Our target is a DUF3227 domain-containing protein from an unclassified member of Candidatus Bathyarchaeota, possibly just one domain of it. The site is mostly helical, with nonpolar patches set among acidic and basic side chains.

The target sequence: MFIQKSFEVGMVTQKMETFKKALIEAVDEGLLMLGENGRDVVYFRLKQSYALQKEDISGHPEIFVECLRSIFGSGAEVIERAVIKCLYSKLGIEFNAKKGFGFLEYLKEARKAFEEKAN

The starting antibody Fv: VH: QVQLVQSGAEVKKPGASVKVSCRASGYTFTDHFIHWVRQAPGQGLEWMGWSNPSNGRTNYTQKFQGRVTLTTDTSINTAYMELSRLRPDDTAVYYCARDSDDALFGSVFDPWGQGTLVTVSS VL: QSVLTQPPSASGSPGQSVTISCTGTSNDIGLGLIVSWYQHHPGKAPKLMIYEVDRRASGVPDRFSGSKSGNTASLTVSGLQAEDEADYYCNSYAGRGKIVFGGGTKLTVL

Here is the predicted structure of the unmutated complex.
Amino acid sequence: MFIQKSFEVGMVTQKMETFKKALIEAVDEGLLMLGENGRDVVYFRLKQSYALQKEDISGHPEIFVECLRSIFGSGAEVIERAVIKCLYSKLGIEFNAKKGFGFLEYLKEARKAFEEKAN
Amino acid sequence: QVQLVQSGAEVKKPGASVKVSCRASGYTFTDHFIHWVRQAPGQGLEWMGWSNPSNGRTNYTQKFQGRVTLTTDTSINTAYMELSRLRPDDTAVYYCARDSDDALFGSVFDPWGQGTLVTVSS
Amino acid sequence: QSVLTQPPSASGSPGQSVTISCTGTSNDIGLGLIVSWYQHHPGKAPKLMIYEVDRRASGVPDRFSGSKSGNTASLTVSGLQAEDEADYYCNSYAGRGKIVFGGGTKLTVL
């Protein structure tokens, strides 16, 4: 019991770190639909106007989404979807579009599904 | 265990400055933003700003822009809040709080420091 | 500028349920999943109770629950106990990396 509790805590922490790494990679790859220069402009805007570095996105995805929407308006949804699909693929989770889901709702779903996967 | 320990109470005169320290332990200091929140007597909680120990960037509420300076010293895992040109209505308990990893979204404050009473009177 | 409105007070008898509201706009509470609740006993540090609308923090009893409908978030305390007498604050994202607290609700246990 004691040893199993310590192992389970270690596995949860590693799963969260794996999720956050996958999210940063998915953002980076999803933004490449804008080309490398377009991606770098998004990262520059995030840093300058929102005080958030690329590496901090996984802890504050709401700020990333706000930044995208400030730059692209309604067009941000296309980029958000590209990021989400990339994330689901990296996590081995099947993506199914759902009515009323935005970027943050898909992240919540992905985290739950990923936490429930067998190691 | 994750812990934030703040400096002791301060008594200041109007026009002075105060610098409150917040020493972190039990986690990697540079991995988490530090937030500062105050509560004046009979008032609610008021968010002042955050600092990012990994790069020194800050974000302040408009009310405190120009009077507050948030800094960190990563060599001793300590965050600082400096408030200048103090007025009697700056009398409050000042808290530091860690931006937690438990939430996927938003800023979630866990743990908080014990608070530092700053009294500004003539 | 985001403002989160809470009733200034709420009360209930031991064993009853009390619900505390937190009303914002479509730009904060209404955006979705960024609502937290803090319990504050005078003389102590605030304590995280609920985050992401409805997730309980570690060690928080299940008689505390959170929900949201439109631009209004709610904290419900069921099975009210004397120790629940405290101030309760909602908090949300206020845009551009900023945070806002509600004005607070003093919960009295009769």

Binder residues carry HC or LC for heavy or light chain, each numbered sequentially, and unlabelled residues are the target's. Each round is compared with the parent, the best design so far. All structures and binding effects here are computed, and none is measured.

## Round 1: HC 52 and LC 34

We begin with tyrosine in place of HC Asn52, which hydrogen-bonds to Asp56, and leucine in place of LC Ile34, which rests against Glu62 and Leu104. The design ranks far lower. Both new residues keep those partners, but HC Phe33 loses Leu52 and Asp56. Perhaps the bulky tyrosine crowds it, though the leucine may also contribute.

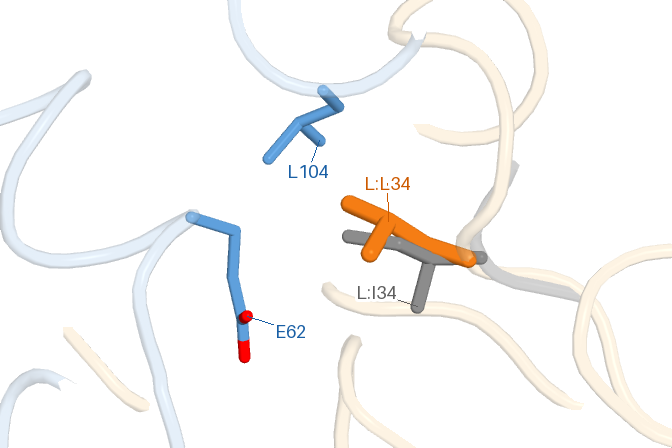
Leucine in place of LC Ile34 beside Glu62 and Leu104, with the old side chain gray, the new one orange and the target's residues blue. These views use one predicted model apiece and draw its polar contacts as dashes; the text goes by what most predictions agree on, which may be fewer bonds.

## Round 2: HC 106

Next comes glutamine in place of HC Gly106, whose backbone hydrogen-bonds to Glu62. This is predicted to diminish binding. The bond disappears and glutamine only grazes Gly59 and Glu62, suggesting that the loop approaches best without a side chain here.

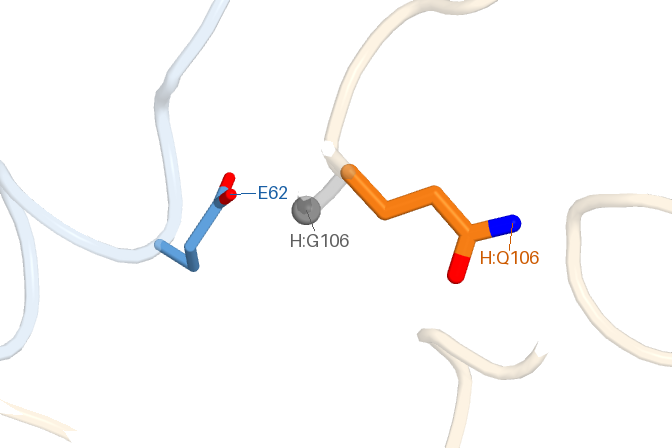
Glutamine in place of HC Gly106, with Glu62.

## Round 3: HC 33 and LC 96

Here we have arginine in place of HC Phe33, which lies against Leu52, Asp56 and His60, and glycine in place of LC Arg96, which contacts Tyr50 and bonds to Glu66 through its backbone. The pair ranks lower. Glycine keeps the bond but loses Tyr50. Arginine merely brushes the ring's former partners, while HC Asn52 and HC Asp99 lose their hydrogen bonds. The flat ring may have been steadying that patch.

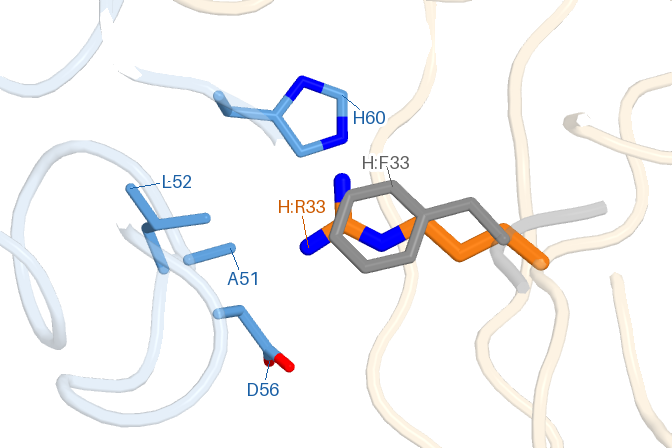
Arginine in place of HC Phe33, with Ala51, Leu52, Asp56 and His60.

## Round 4: HC 57 and LC 94

Now take asparagine in place of HC Arg57, which presses on Ala51 and the similarly charged Lys47, and glycine in place of LC Ala94, which has no lasting target contact. The result ranks higher and becomes the parent. Asparagine lightly meets Ala51 and Gln53, and glycine stays out of contact. Relief of charge repulsion is a plausible reason, although neither substitution is tested alone.

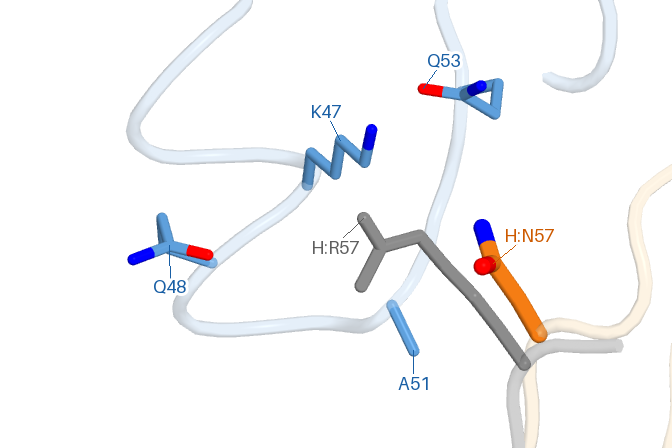
Asparagine in place of HC Arg57, with Lys47, Gln48, Ala51 and Gln53.

## Round 5: LC 29 and LC 32

This round puts valine in place of LC Ile29 and serine in place of LC Gly32, neither of which steadily touches the target. Together they are predicted to boost binding, and both carry forward. Serine hydrogen-bonds to Glu105, while valine skims Glu62 and Arg69. A hydroxyl suits a carboxylate, so the new bond may help, but the credit belongs to the pair.

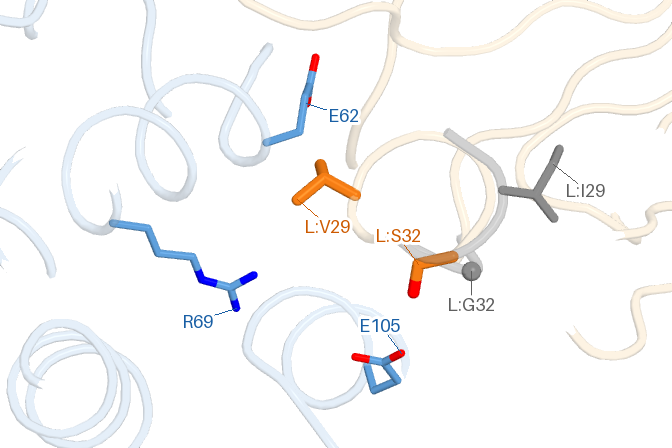
Valine in place of LC Ile29 and serine in place of LC Gly32, with Glu62, Arg69 and Glu105, the old binder overlaid on the new pose.

## Round 6: HC 33 and LC 93

Consider methionine in place of HC Phe33, the ring against Leu52, Asp56 and His60, with glutamate in place of LC Tyr93, which lies on Glu62, Ile63 and Glu66 and hydrogen-bonds to the last. Predicted binding diminishes sharply. Methionine scarcely reaches His60, and glutamate sits near Glu62, where it is probably repelled. Contacts to Ala51, Asp56 and His60 drop away nearby, and new ones to Lys108 and Glu115 evidently do not compensate.

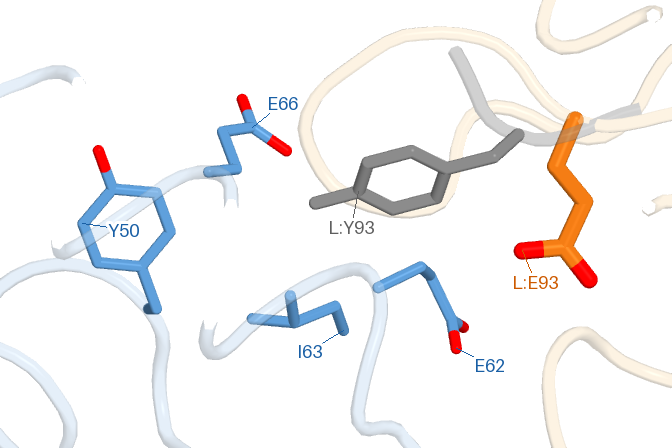
Glutamate in place of LC Tyr93, with Tyr50, Glu62, Ile63 and Glu66.

## Round 7: LC 96

What about lysine in place of LC Arg96, which now holds only its backbone bond to Glu66? The ranking is essentially unchanged, and the parent stays. Lysine keeps that bond, as we might expect when the main chain makes the contact.

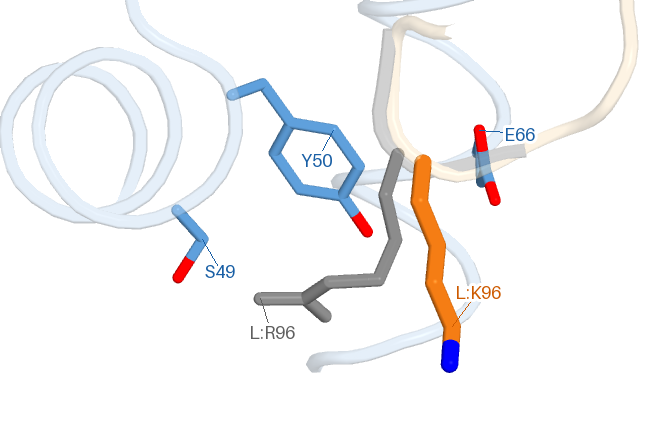
Lysine in place of LC Arg96, with Ser49, Tyr50 and Glu66.

## Round 8: LC 93

We try serine in place of LC Tyr93, the ring covering Glu62, Ile63 and Glu66. This ranks far lower, and no reliable bound arrangement emerges. Serine offers a hydroxyl too, so tyrosine's reach and broad surface seem to be what matters.

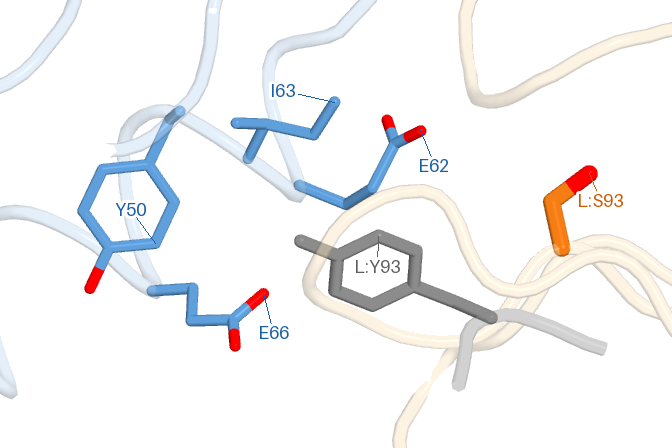
Serine in place of LC Tyr93, with Tyr50, Glu62, Ile63 and Glu66.

## Round 9: HC 52 and LC 54

Now there is glycine in place of HC Asn52, the hydrogen-bond partner of Asp56, and proline in place of LC Asp54, which forms a salt bridge with Lys108. The combination is predicted to diminish binding greatly. Neither newcomer holds a contact, although HC Asn55 takes over bonding to Asp56 and meets Gln53. The lost polar pairs, or altered loop shapes, could be responsible.

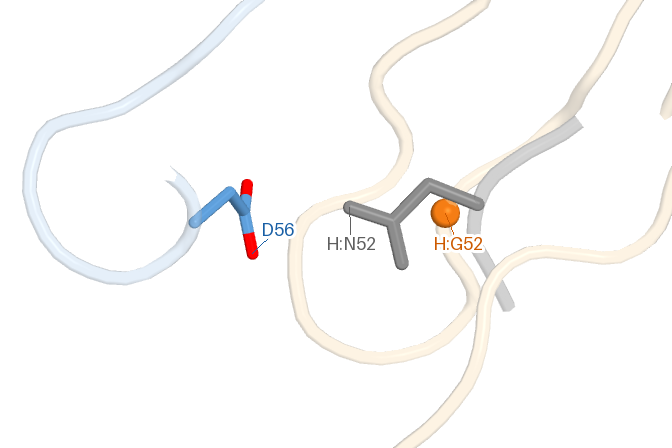
Glycine in place of HC Asn52, with Asp56.

## Round 10: LC 34 and LC 93

Here arginine goes in place of LC Ile34, which touches Glu62 and Leu104, and glutamate in place of LC Tyr93, which spans Glu62, Ile63 and Glu66. The design ranks much lower, with no dependable pose to inspect. Losing the tyrosine might be enough, so we learn little about the arginine.

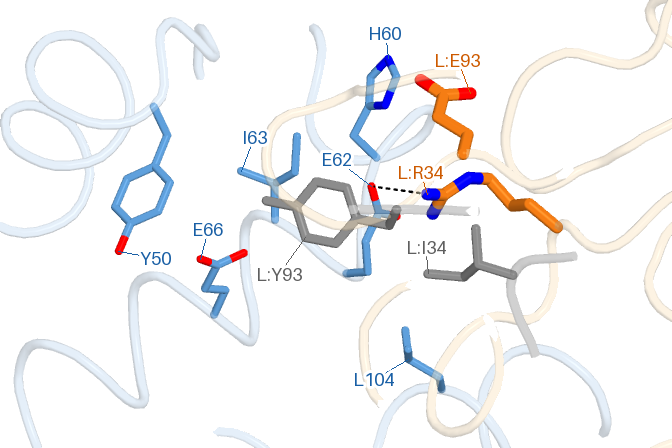
Glutamate in place of LC Tyr93 and arginine in place of LC Ile34, with Glu62, Ile63, Glu66 and Leu104.

## Round 11: HC 57 and LC 32

Next is arginine in place of HC Asn57, which lightly touches Ala51 and Gln53, and glycine in place of LC Ser32, which bonds to Glu105. Restoring these starting residues ranks far lower. Arginine again presses against Lys47, and the bond to Glu105 is gone. That fits our earlier readings without separating the two effects.

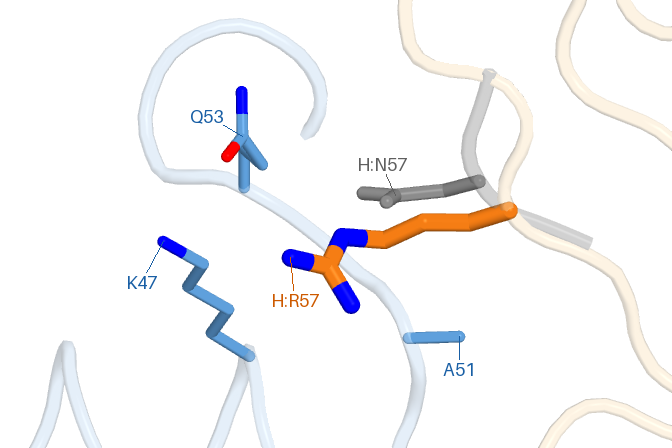
Arginine in place of HC Asn57, with Lys47, Ala51 and Gln53.

## Round 12: HC 105

Take leucine in place of HC Phe105, which nestles against Pro61, Leu104 and Lys108. Predicted binding holds about steady, and the parent is retained. Leucine only brushes Pro61, Glu62 and Leu104, so the contacts do not explain why it fares as well.

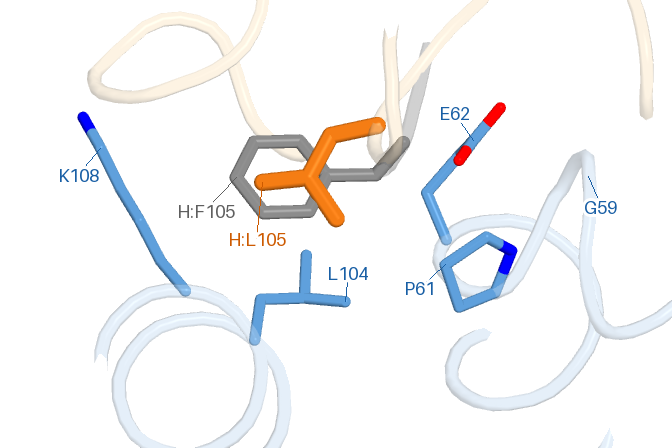
Leucine in place of HC Phe105, with Pro61, Glu62, Leu104 and Lys108.

## Round 13: LC 93 and LC 96

We pair glutamate in place of LC Tyr93, which lies across Glu62, Ile63 and Glu66, with phenylalanine in place of LC Arg96, whose backbone bonds to Glu66. The ranking falls far below the parent's, and the pose is uncertain. A ring three positions along apparently cannot make up for the tyrosine.

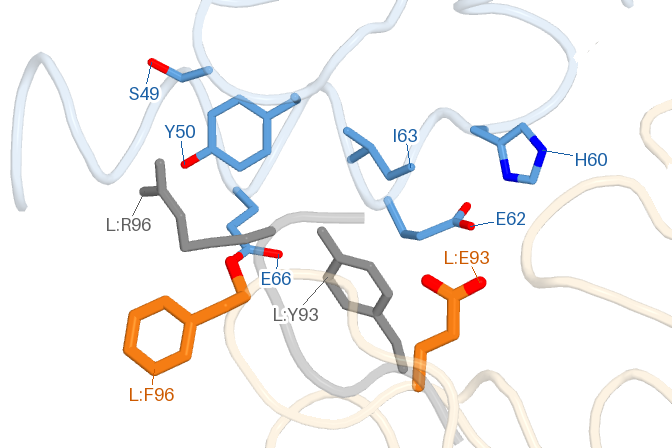
Glutamate in place of LC Tyr93 and phenylalanine in place of LC Arg96, with Tyr50, Glu62, Ile63 and Glu66.

## Round 14: LC 32

Now arginine stands in place of LC Ser32, the hydrogen-bond partner of Glu105. It ranks about level, so serine stays. A salt bridge replaces the hydrogen bond, suggesting that either polar partner serves and extra charge adds little.

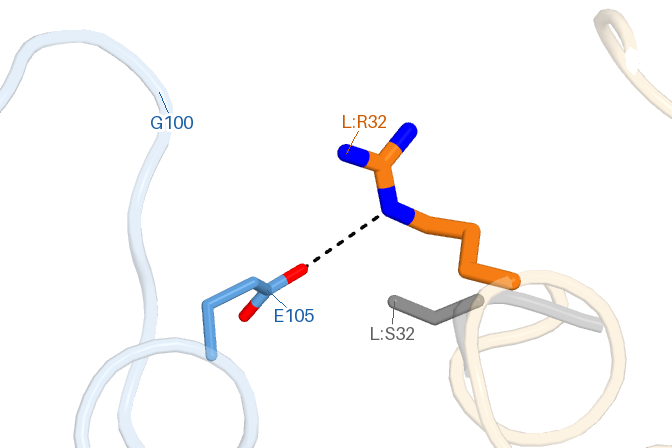
Arginine in place of LC Ser32, with Gly100 and Glu105.

## Round 15: HC 104 and LC 97

This round has phenylalanine in place of HC Leu104, which sits against Met16, Phe19, Leu107 and Arg111, and glutamate in place of LC Gly97, which skims Tyr50, Ile63 and Glu66. The prediction is for greatly diminished binding. Phenylalanine cedes Leu107 to HC Phe105, and glutamate makes no lasting contact. The ring may fit poorly, or the acid may be unwelcome near Glu66.

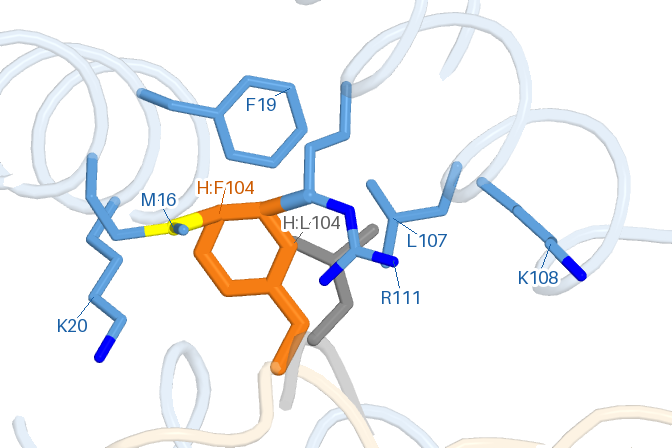
Phenylalanine in place of HC Leu104, with Met16, Phe19, Leu107 and Arg111.

## Round 16: LC 95

Consider serine in place of LC Gly95, which just grazes Glu66. The ranking hardly moves, and the parent stands. Serine makes the same faint contact, so its hydroxyl seems to add nothing.

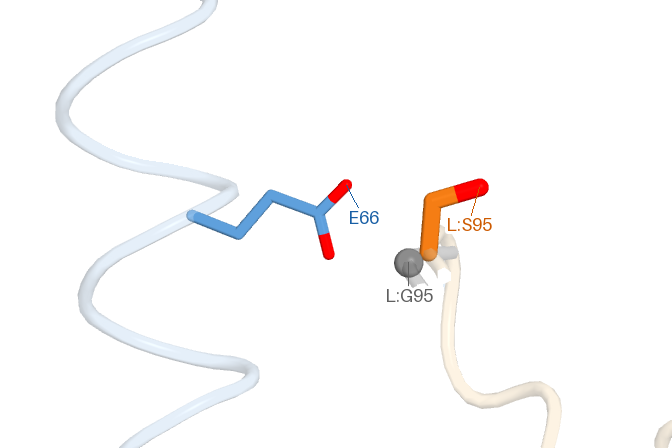
Serine in place of LC Gly95, with Glu66.

## Round 17: HC 99

Here we put asparagine in place of HC Asp99, which hydrogen-bonds to His60. The substitution is predicted to boost binding and is kept. Asparagine only brushes His60, but HC Asn57 gains a bond to the Ala51 backbone, HC Leu104 reaches Lys108, and HC Phe105 trades Leu104 for Glu62. HC Asp101 loses a backbone bond to Lys20. Removing a charge may let the loop settle differently, though the local contact does not explain the gain.

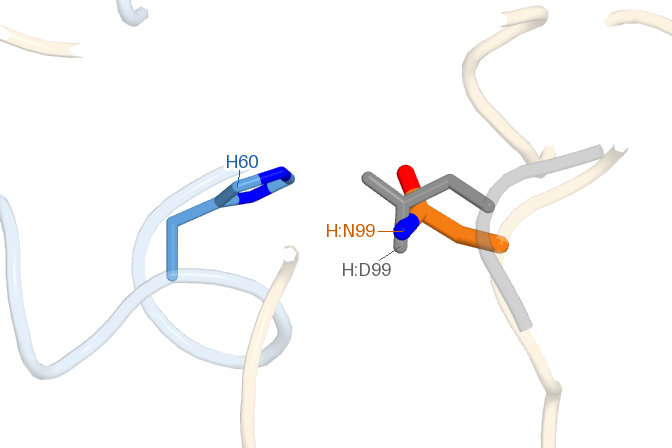
Asparagine in place of HC Asp99, with His60.

## The design and its target

The best design comes from round 17 and ranks far higher than the start, with a confidently predicted interface. It carries HC Asn57, HC Asn99, LC Val29, LC Ser32 and LC Gly94.

Its sequence: VH: QVQLVQSGAEVKKPGASVKVSCRASGYTFTDHFIHWVRQAPGQGLEWMGWSNPSNGNTNYTQKFQGRVTLTTDTSINTAYMELSRLRPDDTAVYYCARNSDDALFGSVFDPWGQGTLVTVSS VL: QSVLTQPPSASGSPGQSVTISCTGTSNDVGLSLIVSWYQHHPGKAPKLMIYEVDRRASGVPDRFSGSKSGNTASLTVSGLQAEDEADYYCNSYGGRGKIVFGGGTKLTVL

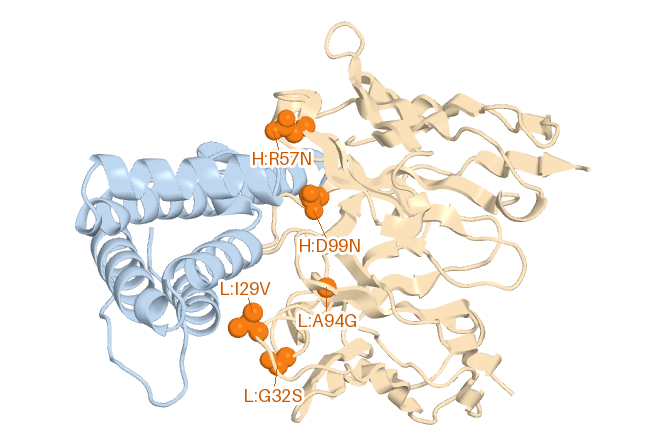
The whole final complex, with the target pale blue, the binder pale orange and the side chains that differ from the start as orange spheres.

So what does this target want? Most clearly, the predictions favor tyrosine at LC 93, covering Glu62 and Ile63 and bonding to Glu66, and glycine at HC 106, bringing the backbone to Gly59 and Glu62. From paired substitutions, they more tentatively favor phenylalanine at HC 33, asparagine at HC 52 facing Asp56, and leucine at HC 104 against Met16, Phe19 and Leu107.

Around these, LC Leu33 and LC Val29 cover Leu104, while HC Asp102 and LC Glu52 form salt bridges with Arg111. Neutral asparagine is favored at HC 99, and probably at HC 57. LC 32 accepts serine or arginine, though serine's bond to Glu105 is not a steady feature of the final model. There is also some latitude at HC 105, LC 95 and LC 96.

The predictions argue against a positive charge beside Lys47, a small or acidic residue at LC 93, and bulk at HC 106.